# Designing a minibinder against a saccharopine dehydrogenase-like protein

How can a small helical protein cover exposed hydrophobic side chains while also satisfying the backbone groups and charges around them? That is the problem posed by this loop-rich site on a saccharopine dehydrogenase-like C-terminal domain-containing protein from Cellulomonas.

Target sequence: MEVLNYFQVIAAPVPTARRLSADRDFVRKLRFTPGWRDDAPAIEWQLQIDQPTDWVRTIDQARAVSPAVREVVEPLLGPDDEVQWIPATVRTREGEPLPYWVMHFPHPVDIYDEDRTIRGASPIPMSAALSAAKLEGHTVVPGPLTSYTYLAEPVLKAMQQRGLTGYSIEKRHRPQ

Starting binder, 64 residues: NIMTESQKYWRRFAIDVAEFAVFYGEDEDEMAAYAVEDFKKMGVSDEEIKELIKDYRKEVEELK

Predicted starting complex, target first:
């Protein structure tokens, strides 16, 4: 079986978008709250940079992404991937409201190769290693409890081909 | 202030631990001790550990 490389991705380290919506708890807790959500409040951020990016660095560490990211990612999801696209608004520095999405994973998948993952006393792995068997059927998965998103190489390449901006590739993984 | 890639990684780790502690209702001192143990296991210097724990505690307070 040919094993795809995966890329650990996070929003690029630019000034964070400031929360404008009143309810801070929904978005901040989202990656810790499993299940499909039908209770999303208004979600809104204010950019602190001049040019909107496709992956937005938010104060809430949310996976806030542009419609262009959804257009690339959604058709490339694996058959077992579950993603809920929760509507959000990102305001430009001039105040223009732009439609965005929060990329929510209602059922985070166990993706770690426990023989090679370095864990300590805390619940967050100190150094993650990915399992090819556990990733079967997936192309886009979160690091459970973390802000990281793991993208299979075809997904990342499609994002790069479209010129999408605002993410940082932290590490390349070859699952085993 | 210029951080190395390693320093950025461990800072993110400390923040993730803080979020876990607050949102799961864990004892923040106990979770700090776990993080210190983990940093030492990975060879993080005592000086950097002190800064990481400051970042952890600041984040815990901001999340409350």
């Amino acid at each position: 079986m040919e094993v795809l490389n995966y890329f650990q991705v996070i929003a690029a380290p630019v000034p964070t978008a400031r929360r404008l919506s009143a309810d801070r708890d929904f978005v901040r807790k989202l990656r810790f709250t499993p299940g499909w959500r039908d209770d999303a409040p208004a979600i809104e951020w204010q950019l602190q940079i001049d040019q909107p990016t496709d992956w937005v660095r938010t104060i809430d560490q949310a996976r806030a992404v542009s419609p262009a990211v959804r257009e690339v990612v959604e058709p490339l999801l694996g058959p077992d991937d579950e993603v809920q696209w929760i509507p959000a608004t990102v305001r430009t520095r001039e105040g223009e409201p732009l439609p965005y999405w929060v990329m929510h994973f209602p059922h985070p998948v166990d993706i770690y190769d426990e023989d090679r993952t370095i864990r300590g006393a805390s619940p967050i792995p100190m150094s993650a290693a990915l399992s090819a068997a556990k990733l079967e059927g997936h192309t886009v998965v979160p690091g459970p409890l973390t802000s990281y998103t793991y993208l299979a190489e075809p997904v990342l390449k499609a994002m790069q081909q479209r010129g999408l901006t605002g993410y940082s590739i932290e590490k390349r993984h070859r699952p085993q | 202030n210029i951080m190395t890639e390693s320093q950025k990684y461990w800072r993110r780790f400390a923040i993730d631990v803080a979020e876990f502690a607050v949102f799961y209702g864990e004892d923040e001192d106990e979770m700090a001790a776990y993080a210190v143990e983990d940093f030492k296991k990975m060879g993080v210097s005592d000086e950097e550990i002190k800064e990481l724990i400051k970042d952890y505690r600041k984040e815990v307070e901001e999340l409350k």

All structures and binding outcomes here are computed, not measured. Each trial makes substitutions in the template, the best binder so far, and is compared with it.

At the start, the binder's first helix lies across the target's Phe32, Ile124, Met126, Leu145 and Tyr148. Its second follows the target loop from Ile118 to Met126, and its third only grazes the surface.

## Trial 1

Changing aspartate 38 to glutamine gives a poorer predicted binder. In the binder's second helix, Asp38 hydrogen-bonds to the backbone of target Ala121 and Ser122, and also to the serine side chain. The variant has no reliable pose, so a longer, neutral side chain may suit this loop poorly.

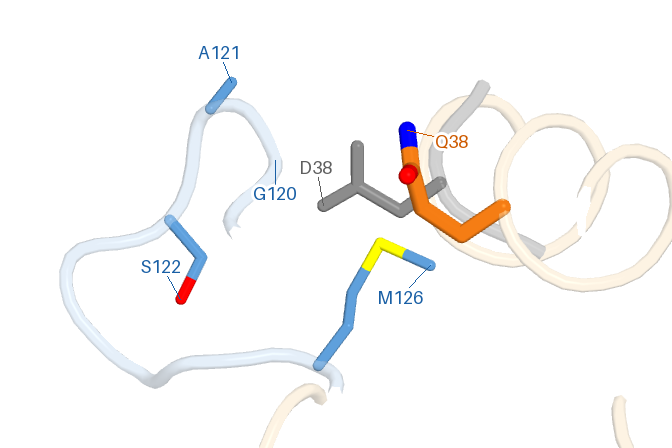
Aspartate 38 to glutamine near target Gly120, Ala121, Ser122 and Met126, with the old side chain gray, the new one orange and target residues blue. Each close-up shows one of several predicted models, with close polar atoms joined by dashes; the discussion ignores those that don't recur across predictions.

## Trial 2

With aspartate 38 to arginine, the design is predicted to bind worse. A compact hydrogen-bond acceptor becomes a long, positive donor, which probably cannot serve the same target backbone groups. No convincing complex emerges.

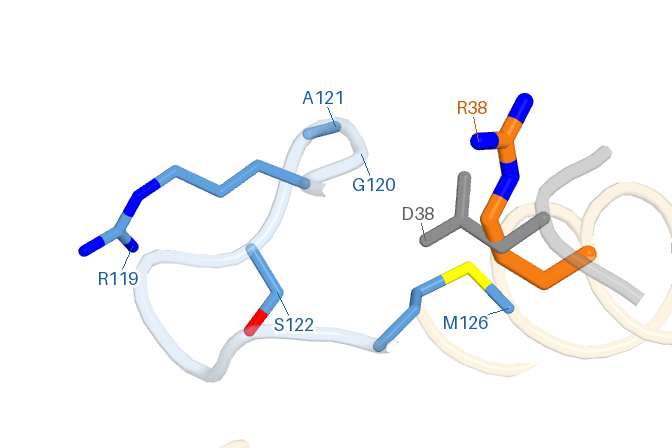
Aspartate 38 to arginine beside target Arg119 to Ser122 and Met126.

## Trial 3

Arginine 12 to tryptophan, aspartate 38 to tryptophan and glutamate 59 to histidine together make a poorer predicted binder. In the template, Arg12 rests against target Tyr148, while Glu59 only brushes target Gln61. The new pose is uncertain; losing Asp38 could suffice, but the effects cannot be separated.

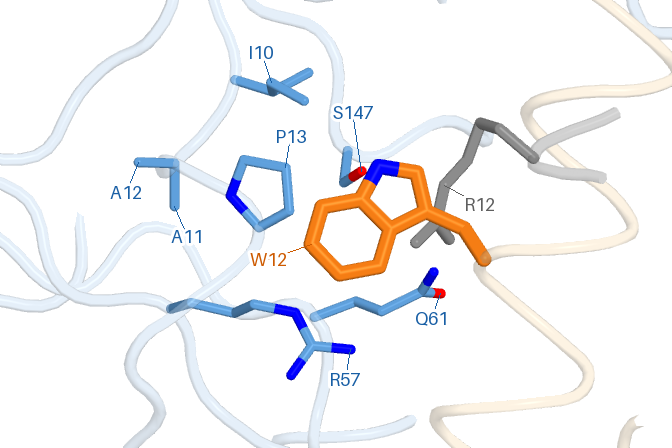
Arginine 12 to tryptophan near target Ile10, Arg57, Gln61 and Ser147.

## Trial 4

Combining isoleucine 15 to valine, aspartate 38 to leucine and leucine 63 to proline is predicted to worsen binding. Binder positions 15 and 63 make only glancing contact beforehand, and the variant cannot be placed reliably. Leucine lacks aspartate's hydrogen-bonding oxygens, and proline may disturb the end of the third helix.

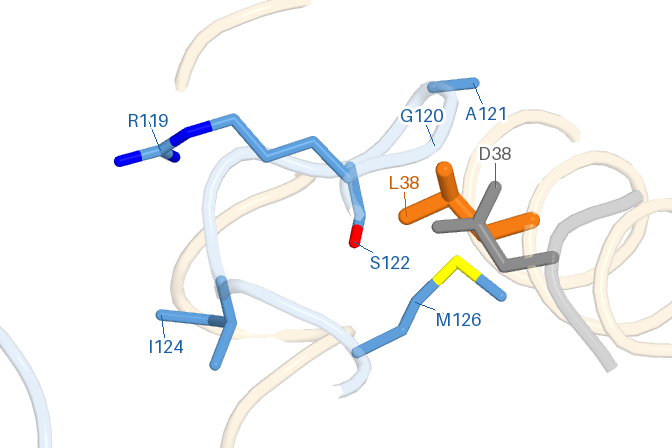
Aspartate 38 to leucine, laid onto the earlier pose, near target Ala121, Ser122 and Met126.

## Trial 5

Glutamate 62 to isoleucine leaves predicted binding about the same. The glutamate merely skims target Arg24 and Arg28, and isoleucine makes no lasting contact. This charge appears dispensable, and the template stays.

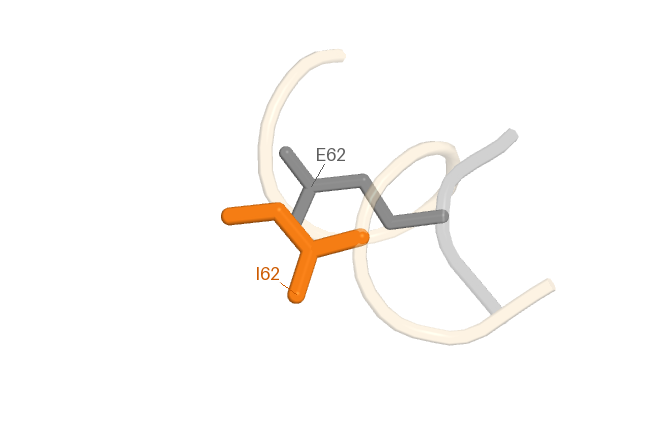
Glutamate 62 to isoleucine, with no target residue close enough to draw.

## Trial 6

Phenylalanine 13 to threonine, phenylalanine 23 to leucine and leucine 63 to isoleucine are together predicted to bind about as well as the template, which is retained. Binder Thr13 keeps target Met126 but loses Ile124. Binder Leu23 covers target Arg28, Lys29 and Phe32 as phenylalanine did, suggesting that a ring is unnecessary there.

Binder Ile63 gains packing and a backbone hydrogen bond with target Arg28. Meanwhile, binder Asp38 loses its bonds to target Ser122, and binder Glu19 its bond to target Gln61. Gains and losses may cancel.

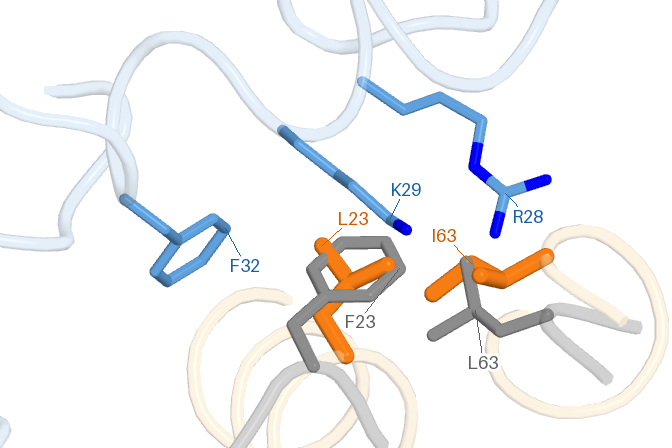
Phenylalanine 23 to leucine and leucine 63 to isoleucine beside target Arg28, Lys29 and Phe32.

## Trial 7

A poorer predicted binder results from glutamate 37 to isoleucine, leucine 63 to aspartate and lysine 64 to aspartate. Binder Glu37 grazes target Ala121, and the other two skim the patch formed by target Arg24 and Arg28. Acids might seem suited to those arginines, yet no dependable pose forms. The original light contacts do not explain why.

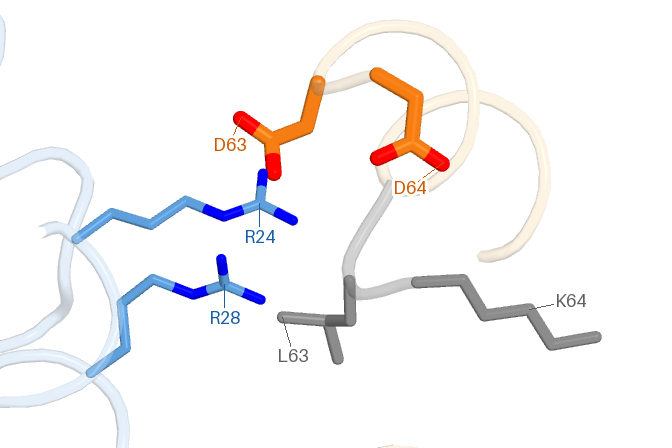
Leucine 63 and lysine 64 to aspartate, laid onto the earlier pose, near target Arg24 and Arg28.

## Trial 8

The variant with arginine 12 to lysine, glutamate 19 to lysine and phenylalanine 23 to tryptophan is predicted to bind worse. Binder Glu19 normally forms a salt bridge with target Arg31, so lysine would put like charges together. That is a plausible cause, but the pose is unresolved and the other substitutions may contribute.

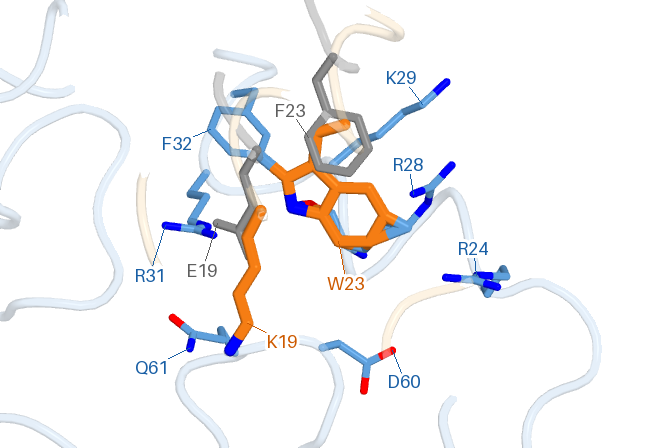
Phenylalanine 23 to tryptophan and glutamate 19 to lysine near target Arg28, Arg31, Phe32 and Gln61.

## Trial 9

Phenylalanine 13 to histidine, tyrosine 34 to leucine and lysine 41 to glutamine produce a far better predicted binder. Binder His13 preserves the packing on target Ile124 and Met126 with a smaller, more polar ring. Binder Leu34 keeps target Ala121 but leaves Ser122, and Gln41 gives up the lysine's contacts with target Arg119 and Met126.

Elsewhere, binder Phe39 reaches target Met126, while binder Asp38 loses a bond to target Ser122. Less bulk along the loop may ease the fit, but the contacts do not account for so large a gain. All three substitutions enter the template.

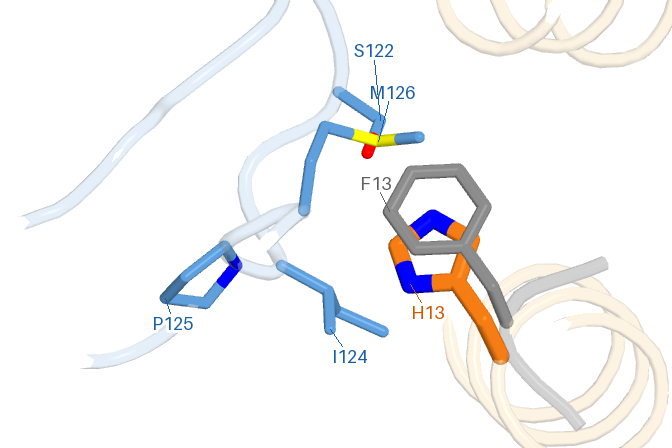
Phenylalanine 13 to histidine beside target Ser122, Ile124, Pro125 and Met126.

## Trial 10

Lysine 64 to glutamine is predicted to bind far worse. This terminal lysine hardly meets target Arg24, yet without it the binder has no trustworthy pose. Its charge may matter indirectly; the contacts offer no explanation.

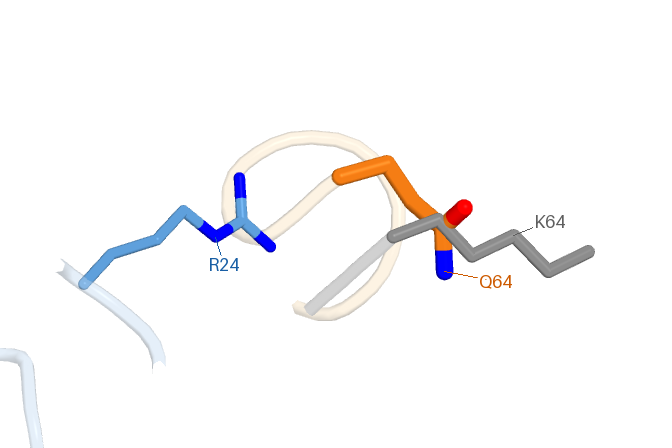
Lysine 64 to glutamine, laid onto the earlier pose, near target Arg24.

## Trial 11

Arginine 12 to threonine, histidine 13 to threonine and phenylalanine 23 to aspartate yield a far poorer predicted binder, with no settled pose. Removing binder Arg12 should relieve repulsion from target Arg57, but sacrifices its packing on target Tyr148. Binder Asp23 would place a charge where a ring covered target Phe32. Since Thr13 was tolerated in trial 6, the other two substitutions are likelier causes.

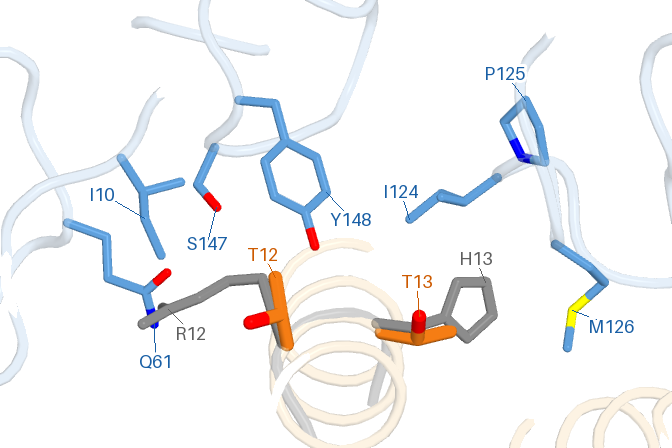
Arginine 12 and histidine 13 to threonine, laid onto the earlier pose, near target Ile124, Met126 and Tyr148.

## Trial 12

With tyrosine 9 to leucine, valine 17 to histidine and glutamate 19 to arginine, the design is predicted to bind worse. The pose shifts. Binder Leu9 cannot make tyrosine's hydrogen bond to the backbone of target Met126, and binder Arg19 loses the salt bridge to target Arg31, as does binder Asp16.

New hydrogen bonds join binder His17 to target Ser122 and binder Asp16 to target Tyr148, but apparently do not compensate.

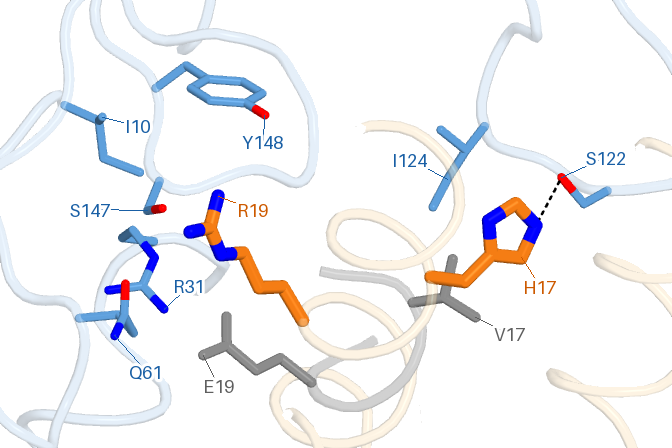
Glutamate 19 to arginine and valine 17 to histidine near target Arg31, Gln61, Ser122 and Ile124.

## Trial 13

Phenylalanine 23 to tyrosine, glutamate 59 to lysine and leucine 63 to proline are together predicted to bind far worse. Tyrosine adds a hydroxyl to the ring that lay against target Lys29 and Phe32. The other substitutions reverse a charge and may distort the binder's lightly engaged third helix. With no firm pose, the cause remains open.

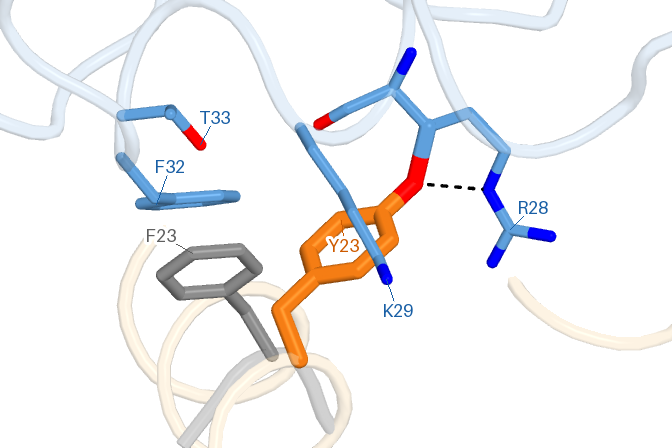
Phenylalanine 23 to tyrosine beside target Arg28, Lys29, Phe32 and Thr33.

## Trial 14

Phenylalanine 23 to methionine, glutamate 28 to proline and lysine 64 to arginine give a better predicted binder. Binder Met23 retains target Lys29 and Phe32 and adds Arg28, perhaps because a flexible hydrophobic chain adapts to their long side chains. Binder position 28 stays clear of the target, and Arg64, still positive, only skims target Arg24. No substitution can be credited alone, and all three join the template.

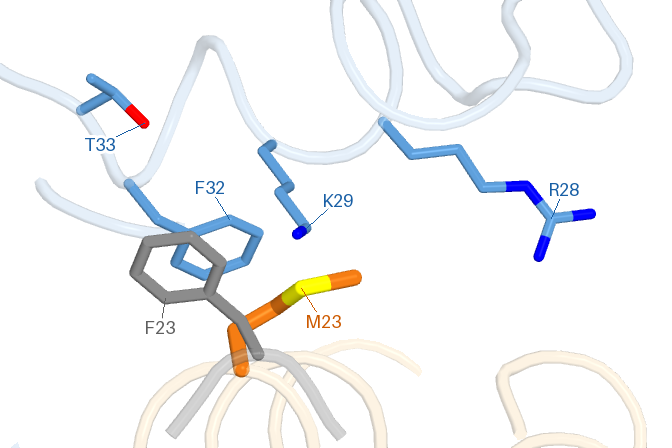
Phenylalanine 23 to methionine beside target Arg28, Lys29, Phe32 and Thr33.

## Trial 15

Aspartate 38 to asparagine makes a far poorer predicted binder. Both residues lie against target Gly120 and Met126 and hydrogen-bond to the backbone of target Ala121, so the contacts do not explain the loss. Their shapes are nearly identical, which suggests that the negative charge matters: a carboxylate generally accepts hydrogen bonds more strongly than an amide.

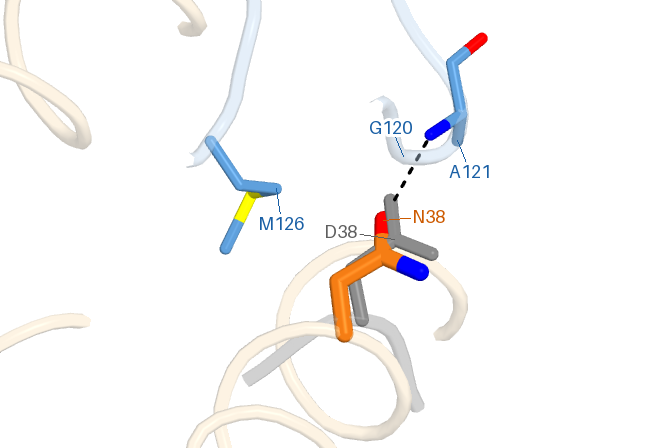
Aspartate 38 to asparagine beside target Gly120, Ala121 and Met126.

## Trial 16

The combination of tyrosine 9 to tryptophan, methionine 23 to glutamine and phenylalanine 39 to isoleucine is predicted to bind far worse. It removes the hydroxyl bonded to the backbone of target Met126, reshapes a side chain packed on that methionine, and puts an amide where methionine covered target Phe32. Any of these could contribute, and the new pose is too uncertain to decide.

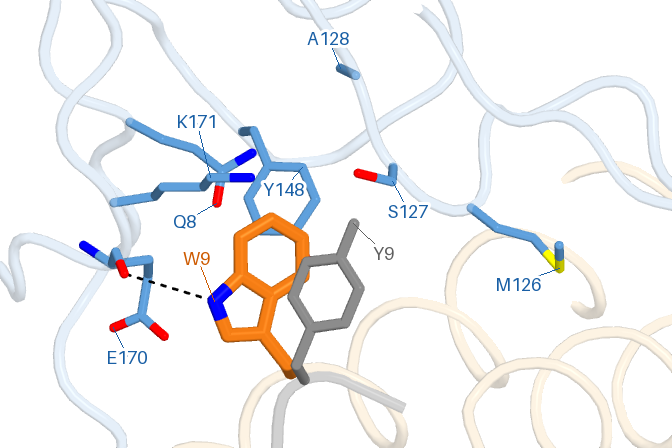
Tyrosine 9 to tryptophan near target Met126, Ser127, Ala128 and Tyr148.

## Trial 17

Tryptophan 10 to arginine is predicted to bind better. The tryptophan leaned on target Met126, whereas arginine has no persistent target contact. Binder Tyr9 now packs on that methionine and adds a hydrogen bond to the backbone of target Ser127, while binder Asp16 gains target Ile124. Removing the bulky ring may let the first helix settle more favorably. Arg10 joins the template.

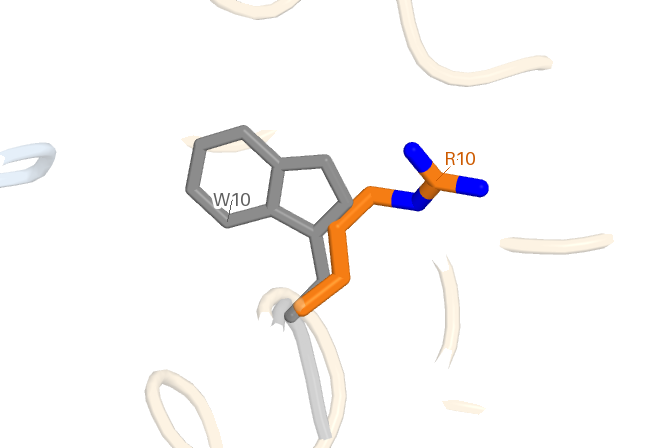
Tryptophan 10 to arginine, with the old binder laid onto the new pose and no target residue close enough to draw.

## Trial 18

Tyrosine 9 to serine, phenylalanine 39 to leucine and lysine 58 to alanine result in a far poorer predicted binder. Serine seems too short to reach the loop: the packing on target Met126 and the backbone bonds to target Met126 and Ser127 disappear. Binder Asp16 also loses target Tyr148, despite some new contacts nearby. Binder positions 39 and 58 lack steady contact before and after, making Tyr9 the likeliest, though unproven, source of the loss.

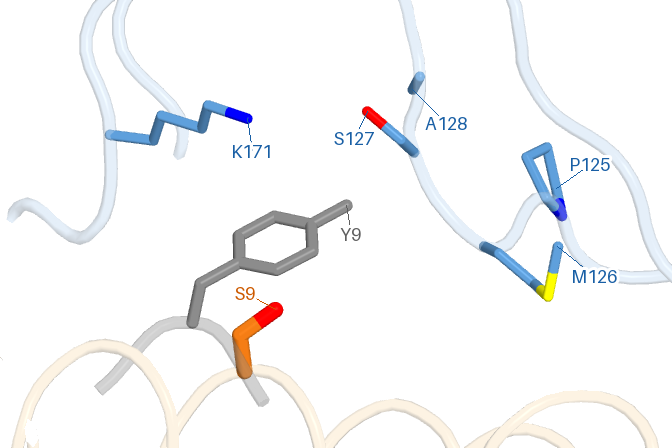
Tyrosine 9 to serine near target Pro125, Met126, Ser127 and Ala128.

## The final design

The best design is the template from trial 17, a far better predicted binder than the start, with a confidently modelled interface. It carries Arg10, His13, Met23, Pro28, Leu34, Gln41 and Arg64.

Final sequence: NIMTESQKYRRRHAIDVAEFAVMYGEDPDEMAALAVEDFKQMGVSDEEIKELIKDYRKEVEELR

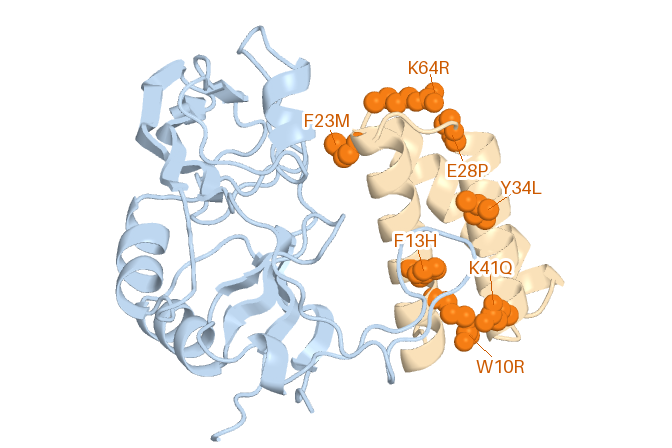
The final complex, with the target pale blue, the binder pale orange and side chains that differ from the start as orange spheres.

## What the target wants from a binder

The predictions favor a binder that grips the target's Gly120 to Ser127 loop from two helices. Binder position 38 needs aspartate, which bonds to target Ala121 and Ser122; every replacement fares worse, even asparagine. Tyrosine appears to suit binder position 9, combining reach with a hydroxyl for the backbone of target Met126 and Ser127. Beside it, arginine is preferred to tryptophan at position 10.

Between these anchors, binder His13, Val17, Phe20, Met31, Leu34 and Met42 cover the loop, chiefly through nonpolar packing. Binder Arg12 and Asp16 meet target Tyr148, and Tyr24 covers target Phe32 and Leu145. Binder position 19 seems to need an acid facing target Arg31, and position 23 a moderately sized hydrophobic residue against target Phe32. Binder Glu59 forms a further salt bridge with target Arg57.

The predictions argue against replacing Asp38 or removing the positive charge at binder position 64, although the latter is unexplained. More tentatively, because these were tested only in combination, avoid replacing Tyr9, a positive residue at 19, a polar or oversized residue at 23, and proline at 63.